The target is a DUF7344 domain-containing protein from Halostagnicola, or possibly one domain of it: MSRETAYRLLSKSRRRHLLTLLFELEEESLETLGRKIAARETDESPSDVPERTYTRVVTALIHCHIPYLADYGLVDYDRETRTVTLETAARERFPFQTTEEQFFTSLAD

The starting antibody Fv, numbered sequentially along each chain, is: VH: QVQLQESGPGLVAPSQSLSITCTVSGFPVSYYSVNWVRQPPGKGLEWLGMISGLGSTLYNSALKSRLSISKDNSKSQVFLKMNSLHTDDTARYYCARRKYKALLYWGQGTTLTVSS VL: DIVLTQSPASLSASVGETVTITCRASGNIDGVLAWYQQKQGKSPQLLVYYASRLLDGVPSRFSGSGSGTQYSLKINSLQPEDFGSYYCQHAEDLTVTFGGGTKLEIK

Folding the sequences together gives this model.
Amino acid sequence: MSRETAYRLLSKSRRRHLLTLLFELEEESLETLGRKIAARETDESPSDVPERTYTRVVTALIHCHIPYLADYGLVDYDRETRTVTLETAARERFPFQTTEEQFFTSLAD
Amino acid sequence: QVQLQESGPGLVAPSQSLSITCTVSGFPVSYYSVNWVRQPPGKGLEWLGMISGLGSTLYNSALKSRLSISKDNSKSQVFLKMNSLHTDDTARYYCARRKYKALLYWGQGTTLTVSS
Amino acid sequence: DIVLTQSPASLSASVGETVTITCRASGNIDGVLAWYQQKQGKSPQLLVYYASRLLDGVPSRFSGSGSGTQYSLKINSLQPEDFGSYYCQHAEDLTVTFGGGTKLEIK
Repeated sequence: MSRETAYRLLSKSRRRHLLTLLFELEEESLETLGRKIAARETDESPSDVPERTYTRVVTALIHCHIPYLADYGLVDYDRETRTVTLETAARERFPFQTTEEQFFTSLAD
Repeated sequence: QVQLQESGPGLVAPSQSLSITCTVSGFPVSYYSVNWVRQPPGKGLEWLGMISGLGSTLYNSALKSRLSISKDNSKSQVFLKMNSLHTDDTARYYCARRKYKALLYWGQGTTLTVSS
Repeated sequence: DIVLTQSPASLSASVGETVTITCRASGNIDGVLAWYQQKQGKSPQLLVYYASRLLDGVPSRFSGSGSGTQYSLKINSLQPEDFGSYYCQHAEDLTVTFGGGTKLEIK
């Protein structure tokens, strides 16, 4: 994966948030990921996220961000269980800590 | 060929502390969590806690005050420490790696006996 | 915290019989349930994950089912190697919870 492609991939905060969560969780349901990402974007607890915000995040994850990351072999999505898994390639590409700031630092290397 | 292997003291006196080492191969502990599970003789499985690839820890709430999990990434080792042992802590102790929201890869376990 | 209740606690059956073991969750777990087999003196072995997915290499006579709070492991046409203990398990975020177990003994 080229450095330019990695910068494009990480240009969206939702993709960065998704990867940051998966580096900790290894795998998680689309629904839980959507609530956690929406909570971060709105500065709410996951239980307090408005349903409309949650639906918008999940829709963007399933139709845009997950397919894009999967095309680069960074995540795998199982449609039957609705589970997203971080692939080894993502861990090999970003060997440092997985906060948003640290993603950009690892790309500078 | 993910492999995990536990090693521990075998026999420990009550009130003392336990230290068990899980040595892994086939995956880096900097990427993947390691879980600890115990099983008293003739009884069921009890999850003790975990350490994530990033070093976050989580413990069984009933045992939290006595447990500590740490690791050394460069040695591929994860450590379980438990203080204030009593005879009820007699069990087989396992380390395991998670996949599919389950524990897919298990060590063979090591037996701890807490006795005077 | 989710509590898993397995039943029966023990069960006797003959080779060739079909048995069903149940696991009830104290709240909805959305199919995030695993089943393990443990033979005496051995580590637990995963059989089923996500309620109904058979791990590669597990014989097709094993099947998992259920949703919400009610889950089952069915073993068709028991074989001698199927006797042992069975556990259900749920995971939420990074926590793991086991059921109390079911001992399956040969009659």

Every structure and outcome here is computed, so each mutation's effect is a prediction rather than a measurement.

What happens to binding if we introduce heavy-chain Ser52Asp? Predicted binding drops sharply. In the starting design, this CDR-H2 serine hydrogen-bonds to Glu24 on a target helix, while the variant has no reliable docking position. A small hydroxyl suits a nearby carboxylate, and the bulkier, charged aspartate probably cannot fill that role.

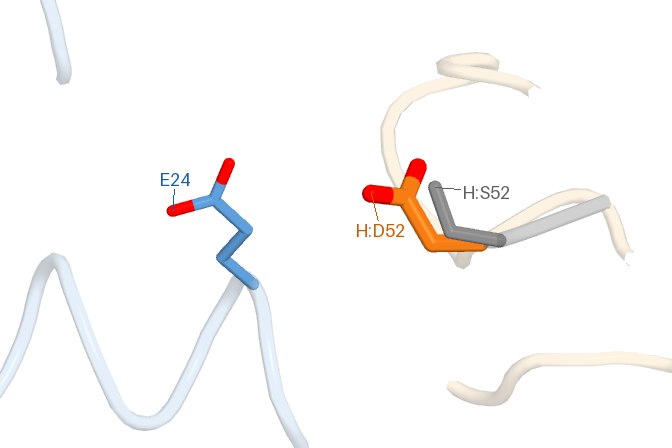
Heavy-chain Ser52Asp beside target Glu24, with the old side chain gray, the new one orange and the target blue. Dashes in these pictures mark polar contacts in a single prediction; the discussion ignores those that don't recur across predictions.

Does heavy-chain Arg98Pro with light-chain Tyr50Ser give stronger binding than the current lead, still the starting design? No, predicted binding weakens. Position 98 in CDR-H3 only grazes target Glu26 either way. In CDR-L2, Tyr50 hydrogen-bonds to target Glu27 and rests against Thr81 and Thr83, whereas the short serine makes no lasting contact. Heavy-chain Tyr32 also loses its packing on target Arg91, and Ser52 its bond to target Glu24. The missing ring is a plausible cause, though proline could also distort CDR-H3.

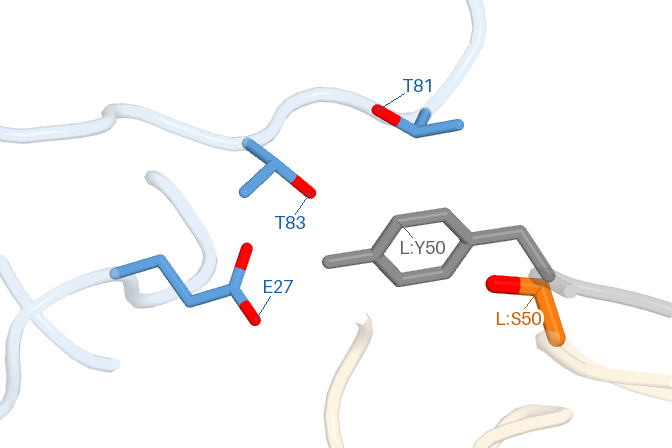
Light-chain Tyr50Ser with target Glu27, Thr81 and Thr83.

Is the binder improved by heavy-chain Ser52Arg/Lys101His? It appears not; modelled binding is far worse. Besides the Ser52 bond, this pair puts at risk CDR-H3 Lys101, which forms a salt bridge with target Glu28 and a backbone hydrogen bond to Glu27. No convincing complex emerges. Arginine may be too large despite its complementary charge, and histidine is shorter than lysine and mostly neutral, so either could be responsible.

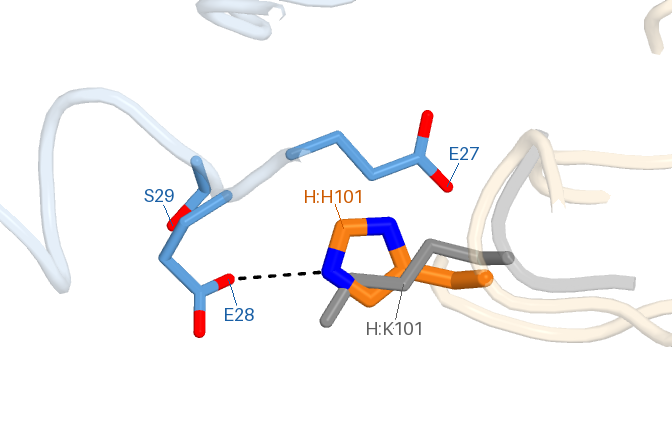
Heavy-chain Lys101His with target Glu27, Glu28 and Ser29.

Is the heavy-chain Ser56Pro variant worse at binding than the current lead? Yes, it is predicted to be much worse. Ser56 is another CDR-H2 hydrogen-bond partner for target Glu24, and with proline the antibody's placement becomes uncertain. Proline has no donor group and restricts the backbone, which may both remove the bond and bend the loop.

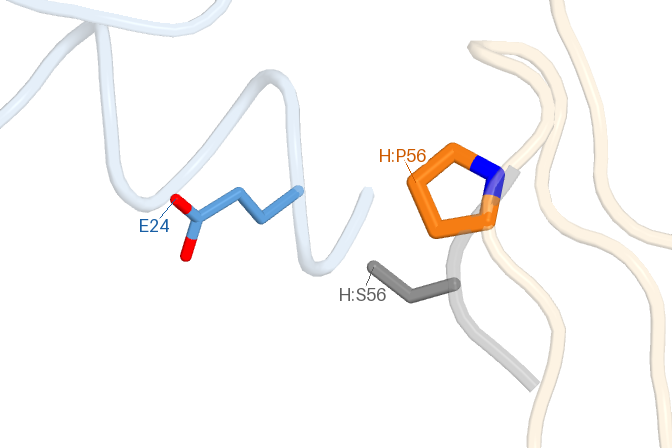
Heavy-chain Ser56Pro beside target Glu24.

What does heavy-chain Tyr31Ile do to the strength of the complex? It weakens it greatly in the prediction. This CDR-H1 tyrosine lies against target Arg91, with hydrogen bonds involving the backbone of each residue. The isoleucine variant finds no dependable fit. A flat, polar-tipped ring is a good partner for arginine, and a branched hydrocarbon is probably a poor substitute.

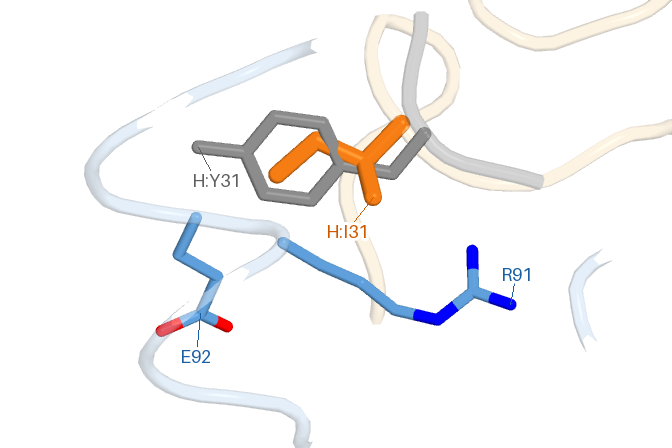
Heavy-chain Tyr31Ile with target Arg91 and Glu92.

Does heavy-chain Tyr32Leu/Ser52Gln weaken binding? Yes, by a wide computed margin. Tyr32 in CDR-H1 packs against target Arg91 and hydrogen-bonds to Thr88, while Ser52 holds target Glu24. Leucine gives up the aromatic ring, glutamine needs more room than serine, and no trustworthy arrangement remains. This round cannot divide the blame.

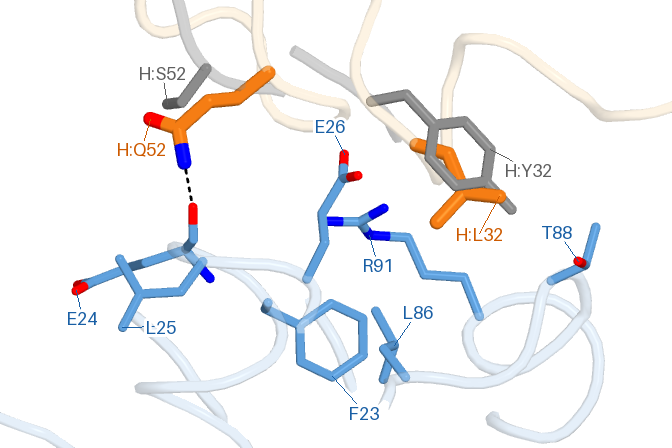
Heavy-chain Tyr32Leu/Ser52Gln with target residues including Glu24, Glu26, Thr88 and Arg91.

Suppose we introduce heavy-chain Ser56Asn with light-chain Arg53Asn: how does binding respond? Predicted binding stays about level. Asn56 keeps the hydrogen bond to target Glu24 and adds packing against it, consistent with this position needing a donor. In CDR-L2, Arg53 forms salt bridges with target Asp78 and Glu80, while asparagine merely brushes Glu80 and Thr81. Either those bridges matter little or the mutations offset each other. The lead is unchanged.

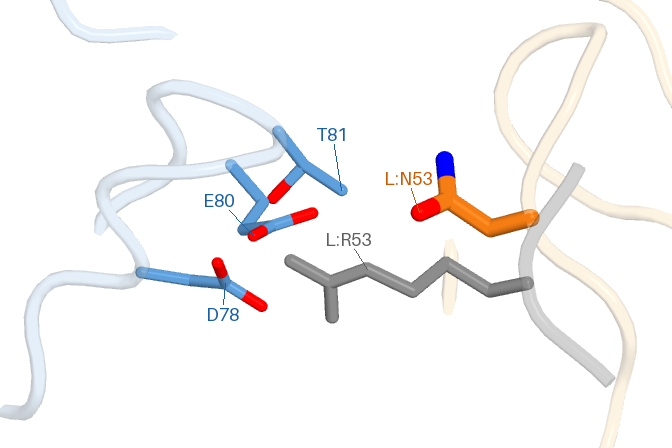
Light-chain Arg53Asn with target Asp78, Glu80 and Thr81.

Does heavy-chain Val29Leu/Lys99Arg bring about stronger binding? No, modelled binding roughly matches the current lead. Position 29 in CDR-H1 makes no stable target contact with either residue. In CDR-H3, arginine turns the glancing contact of Lys99 with target Glu27 into a salt bridge, but heavy-chain Tyr32 loses its packing on target Arg91. A new charge pair evidently does not guarantee a gain, and neither mutation is kept.

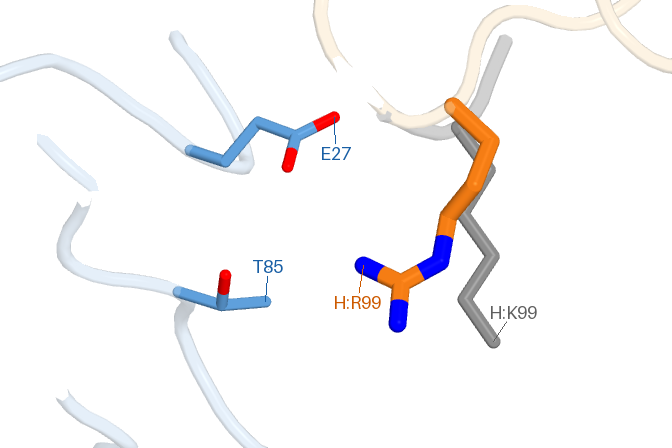
Heavy-chain Lys99Arg with target Glu27 and Thr85.

Is the binder improved by heavy-chain Leu54Glu with light-chain Leu94Phe? Apparently not; predicted binding falls steeply. Leu54 in CDR-H2 nestles against target Glu24 and Thr98, and Leu94 in CDR-L3 against target Leu25. The variant does not dock convincingly. Glutamate replaces a nonpolar contact with a charge beside an acidic residue, and phenylalanine may crowd Leu25, but their effects cannot be separated.

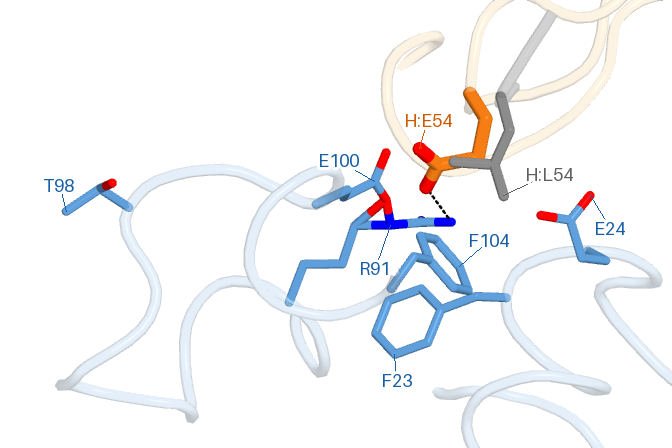
Heavy-chain Leu54Glu with target residues including Phe23, Glu24 and Thr98.

Is the heavy-chain Tyr32Glu variant a worse binder than the current lead? Yes, far worse in the model. Tyrosine's contacts with target Thr88 and Arg91 give way to an unresolved binding mode, even though glutamate could in principle pair with arginine. Taken with the leucine variant, this suggests that the position needs its aromatic ring.

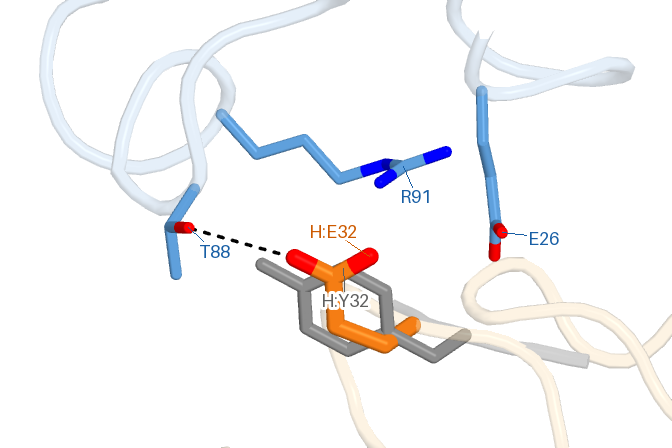
Heavy-chain Tyr32Glu with target Glu26, Thr88 and Arg91.

What does heavy-chain Tyr31Lys/Leu54Gln do to the complex? It is predicted to weaken it severely. Lysine replaces the ring lying on target Arg91, and glutamine makes the contact with target Glu24 and Thr98 polar. No credible fit is found. Losing Tyr31 was costly on its own with isoleucine, so this says little about Leu54 itself.

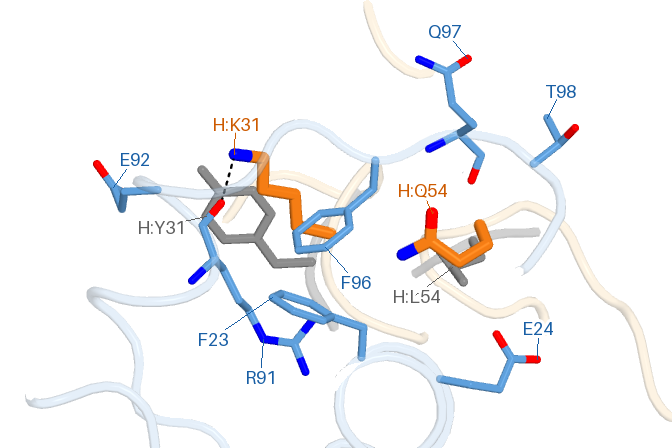
Heavy-chain Tyr31Lys/Leu54Gln with target residues including Glu24, Arg91 and Thr98.

Does heavy-chain Ser52Tyr weaken binding? Yes, the predicted loss is large. Tyrosine still offers a hydroxyl for target Glu24, but much farther from the backbone, and the complex cannot be placed reliably. Acidic, basic, amide and aromatic replacements have now all fared badly here, some with other mutations. All are larger than serine, which points to limited space.

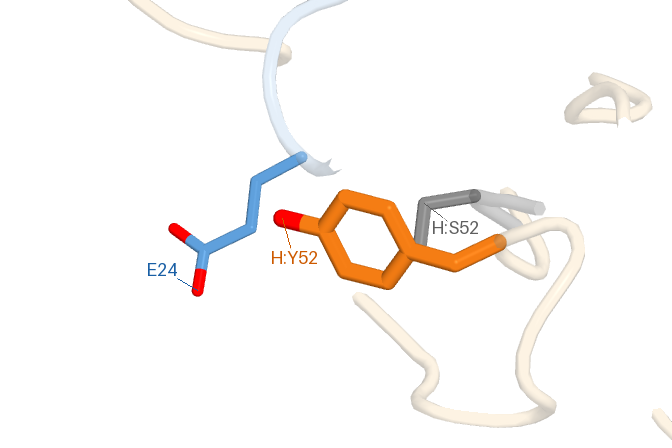
Heavy-chain Ser52Tyr beside target Glu24.

What happens if we combine heavy-chain Ser33Gly with light-chain Leu94Trp? Computed binding decreases greatly. Ser33 in CDR-H1 hydrogen-bonds to the target's loop residue Glu26 through both backbone and side chain, and Leu94 packs against target Leu25. The variant has no well-defined docking. Glycine may loosen CDR-H1, or tryptophan, like phenylalanine, may be too bulky at position 94.

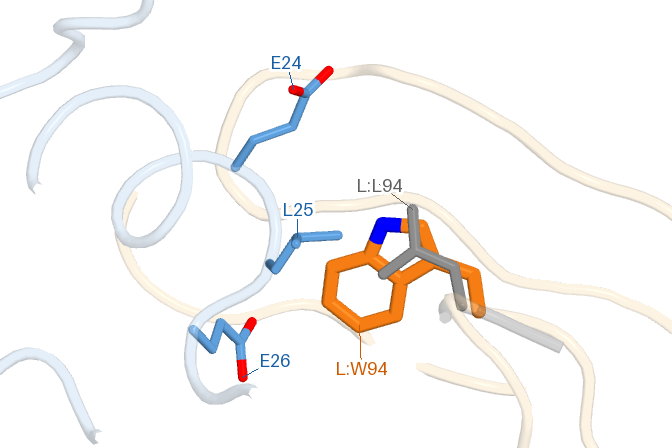
Light-chain Leu94Trp with target Glu24, Leu25 and Glu26.

Does heavy-chain Ser33Asp with light-chain Asp93Gln give stronger binding than the current lead? No, predicted binding is far weaker. Asp93 in CDR-L3 sits near the similarly charged target Glu28, so a neutral glutamine could ease repulsion. However, Asp33 puts a new negative charge where serine bonds to target Glu26. That is a plausible culprit, but with neither mutation tested alone and no reliable complex, it remains an inference.

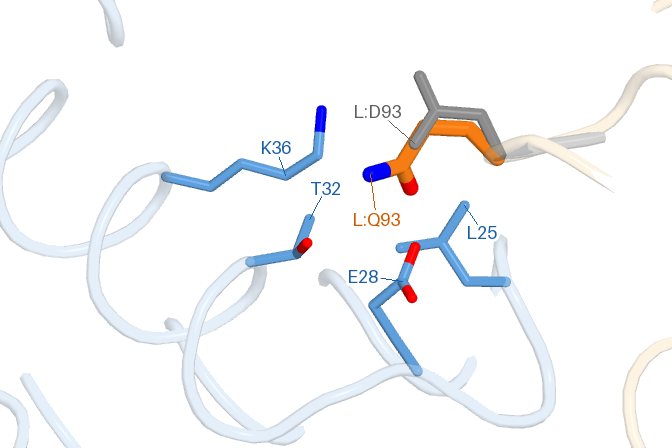
Light-chain Asp93Gln, laid onto the earlier design's pose, with target Leu25, Glu28, Thr32 and Lys36.

Is the binder improved by heavy-chain Arg98Lys? It appears so; predicted binding strengthens. Both side chains only skim target Glu26, so the direct contact does not explain it. Elsewhere, heavy-chain Tyr32 shifts its packing from target Arg91 to Glu26, and light-chain Asp93 gains a backbone hydrogen bond to target Glu28, although light-chain Asp30 approaches the like charge of target Glu31. The slimmer lysine may let neighboring loops settle differently. This variant becomes the current lead.

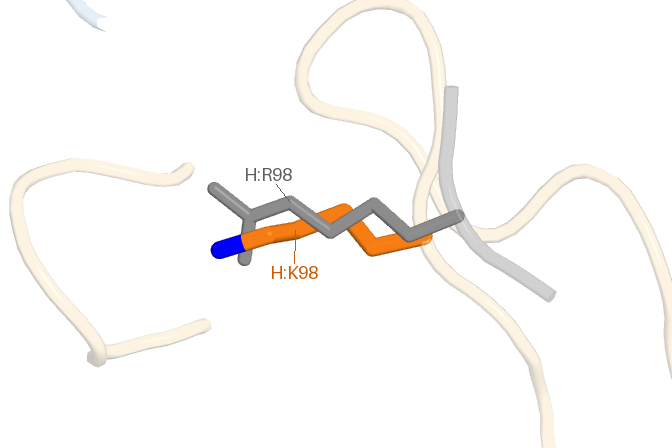
Heavy-chain Arg98Lys, with no target residue close enough to be drawn.

Does adding heavy-chain Tyr100His with light-chain Asp93Glu make a worse binder than the current lead? No, it is predicted to be better. His100 in CDR-H3 preserves the backbone hydrogen bond to target Glu27. In the lead, Asp93 has a backbone bond to target Glu28 and a salt bridge with Lys36. The longer glutamate keeps both, adds packing against target Thr32 and Lys36, and no longer crowds the charge of Glu28. The light-chain Asp30 repulsion also disappears, while heavy-chain Lys101 loses packing on target Glu27. Glutamate's reach is an appealing explanation, but histidine may contribute. Both are carried forward.

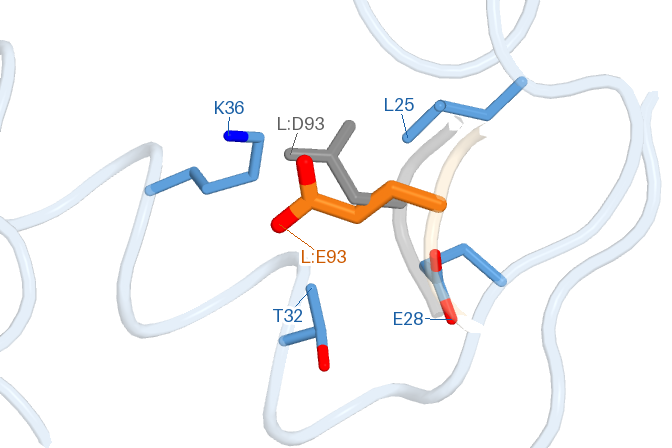
Light-chain Asp93Glu with target Leu25, Glu28, Thr32 and Lys36.

What does heavy-chain Ser33Ala/Leu58Lys do to the strength of the complex? It strengthens it in the prediction. Alanine loses serine's side-chain hydrogen bond to target Glu26 but keeps the backbone one, and position 58 in CDR-H2 has no persistent target contact before or after. Heavy-chain Lys101 picks up a backbone bond to target Glu27, as in the starting design, while Tyr32 loses its bond to target Thr88. These contacts do not clearly explain the gain, though they show that the hydroxyl at position 33 is dispensable here. Both mutations are kept.

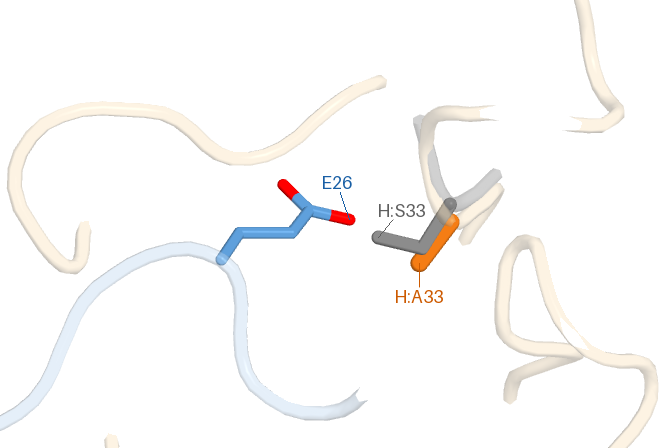
Heavy-chain Ser33Ala beside target Glu26.

The best design overall carries heavy-chain Ser33Ala/Leu58Lys/Arg98Lys/Tyr100His and light-chain Asp93Glu. It is predicted to bind far better than the start, with a confidently modelled interface.

Its sequence is: VH: QVQLQESGPGLVAPSQSLSITCTVSGFPVSYYAVNWVRQPPGKGLEWLGMISGLGSTKYNSALKSRLSISKDNSKSQVFLKMNSLHTDDTARYYCARKKHKALLYWGQGTTLTVSS VL: DIVLTQSPASLSASVGETVTITCRASGNIDGVLAWYQQKQGKSPQLLVYYASRLLDGVPSRFSGSGSGTQYSLKINSLQPEDFGSYYCQHAEELTVTFGGGTKLEIK

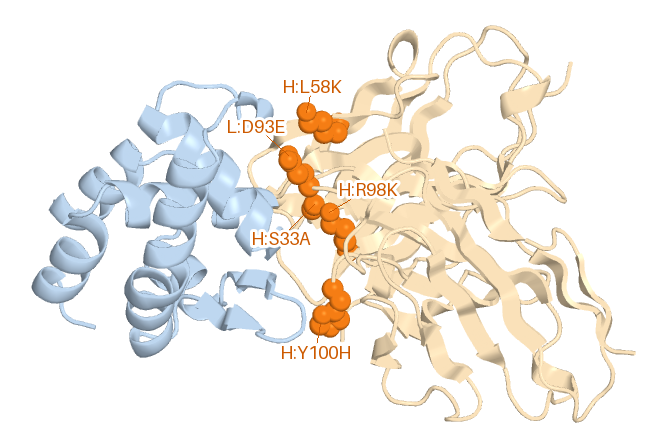
The whole final complex, with the target pale blue, the binder pale orange and the side chains that differ from the start as orange spheres.

So what does this target want? The predictions favor a binder that reads its largely acidic Glu24 to Glu28 stretch with compact side chains and backbone hydrogen bonds. On the heavy chain, that means serine at 52 and a small donor at 56 for target Glu24, alanine at 33 for Glu26, and the backbones of 100 and 101 for Glu27, with Lys101 also pairing with Glu28. Tyrosines at heavy-chain 31 and 32 cover target Arg91, Leu54 packs against target Phe23, Glu24 and Thr98, and lysine is preferred to arginine at 98.

On the light chain, the favored design has Tyr50 against target Thr81 and Thr83, Glu93 reaching Lys36, and Leu94 against Leu25. Its Arg53 pairs with target Asp78 and Glu80 but may be replaceable.

The predictions most clearly discourage enlarging heavy-chain 52, putting proline at 56, or removing the rings at 31 and 32. With less certainty, since these came in pairs, they also argue against glycine or aspartate at heavy-chain 33, polar residues at 54 and histidine at 101, and against serine at light-chain 50 or large aromatics at 94. Throughout, preserving fit appears to count for more than adding an opposite charge.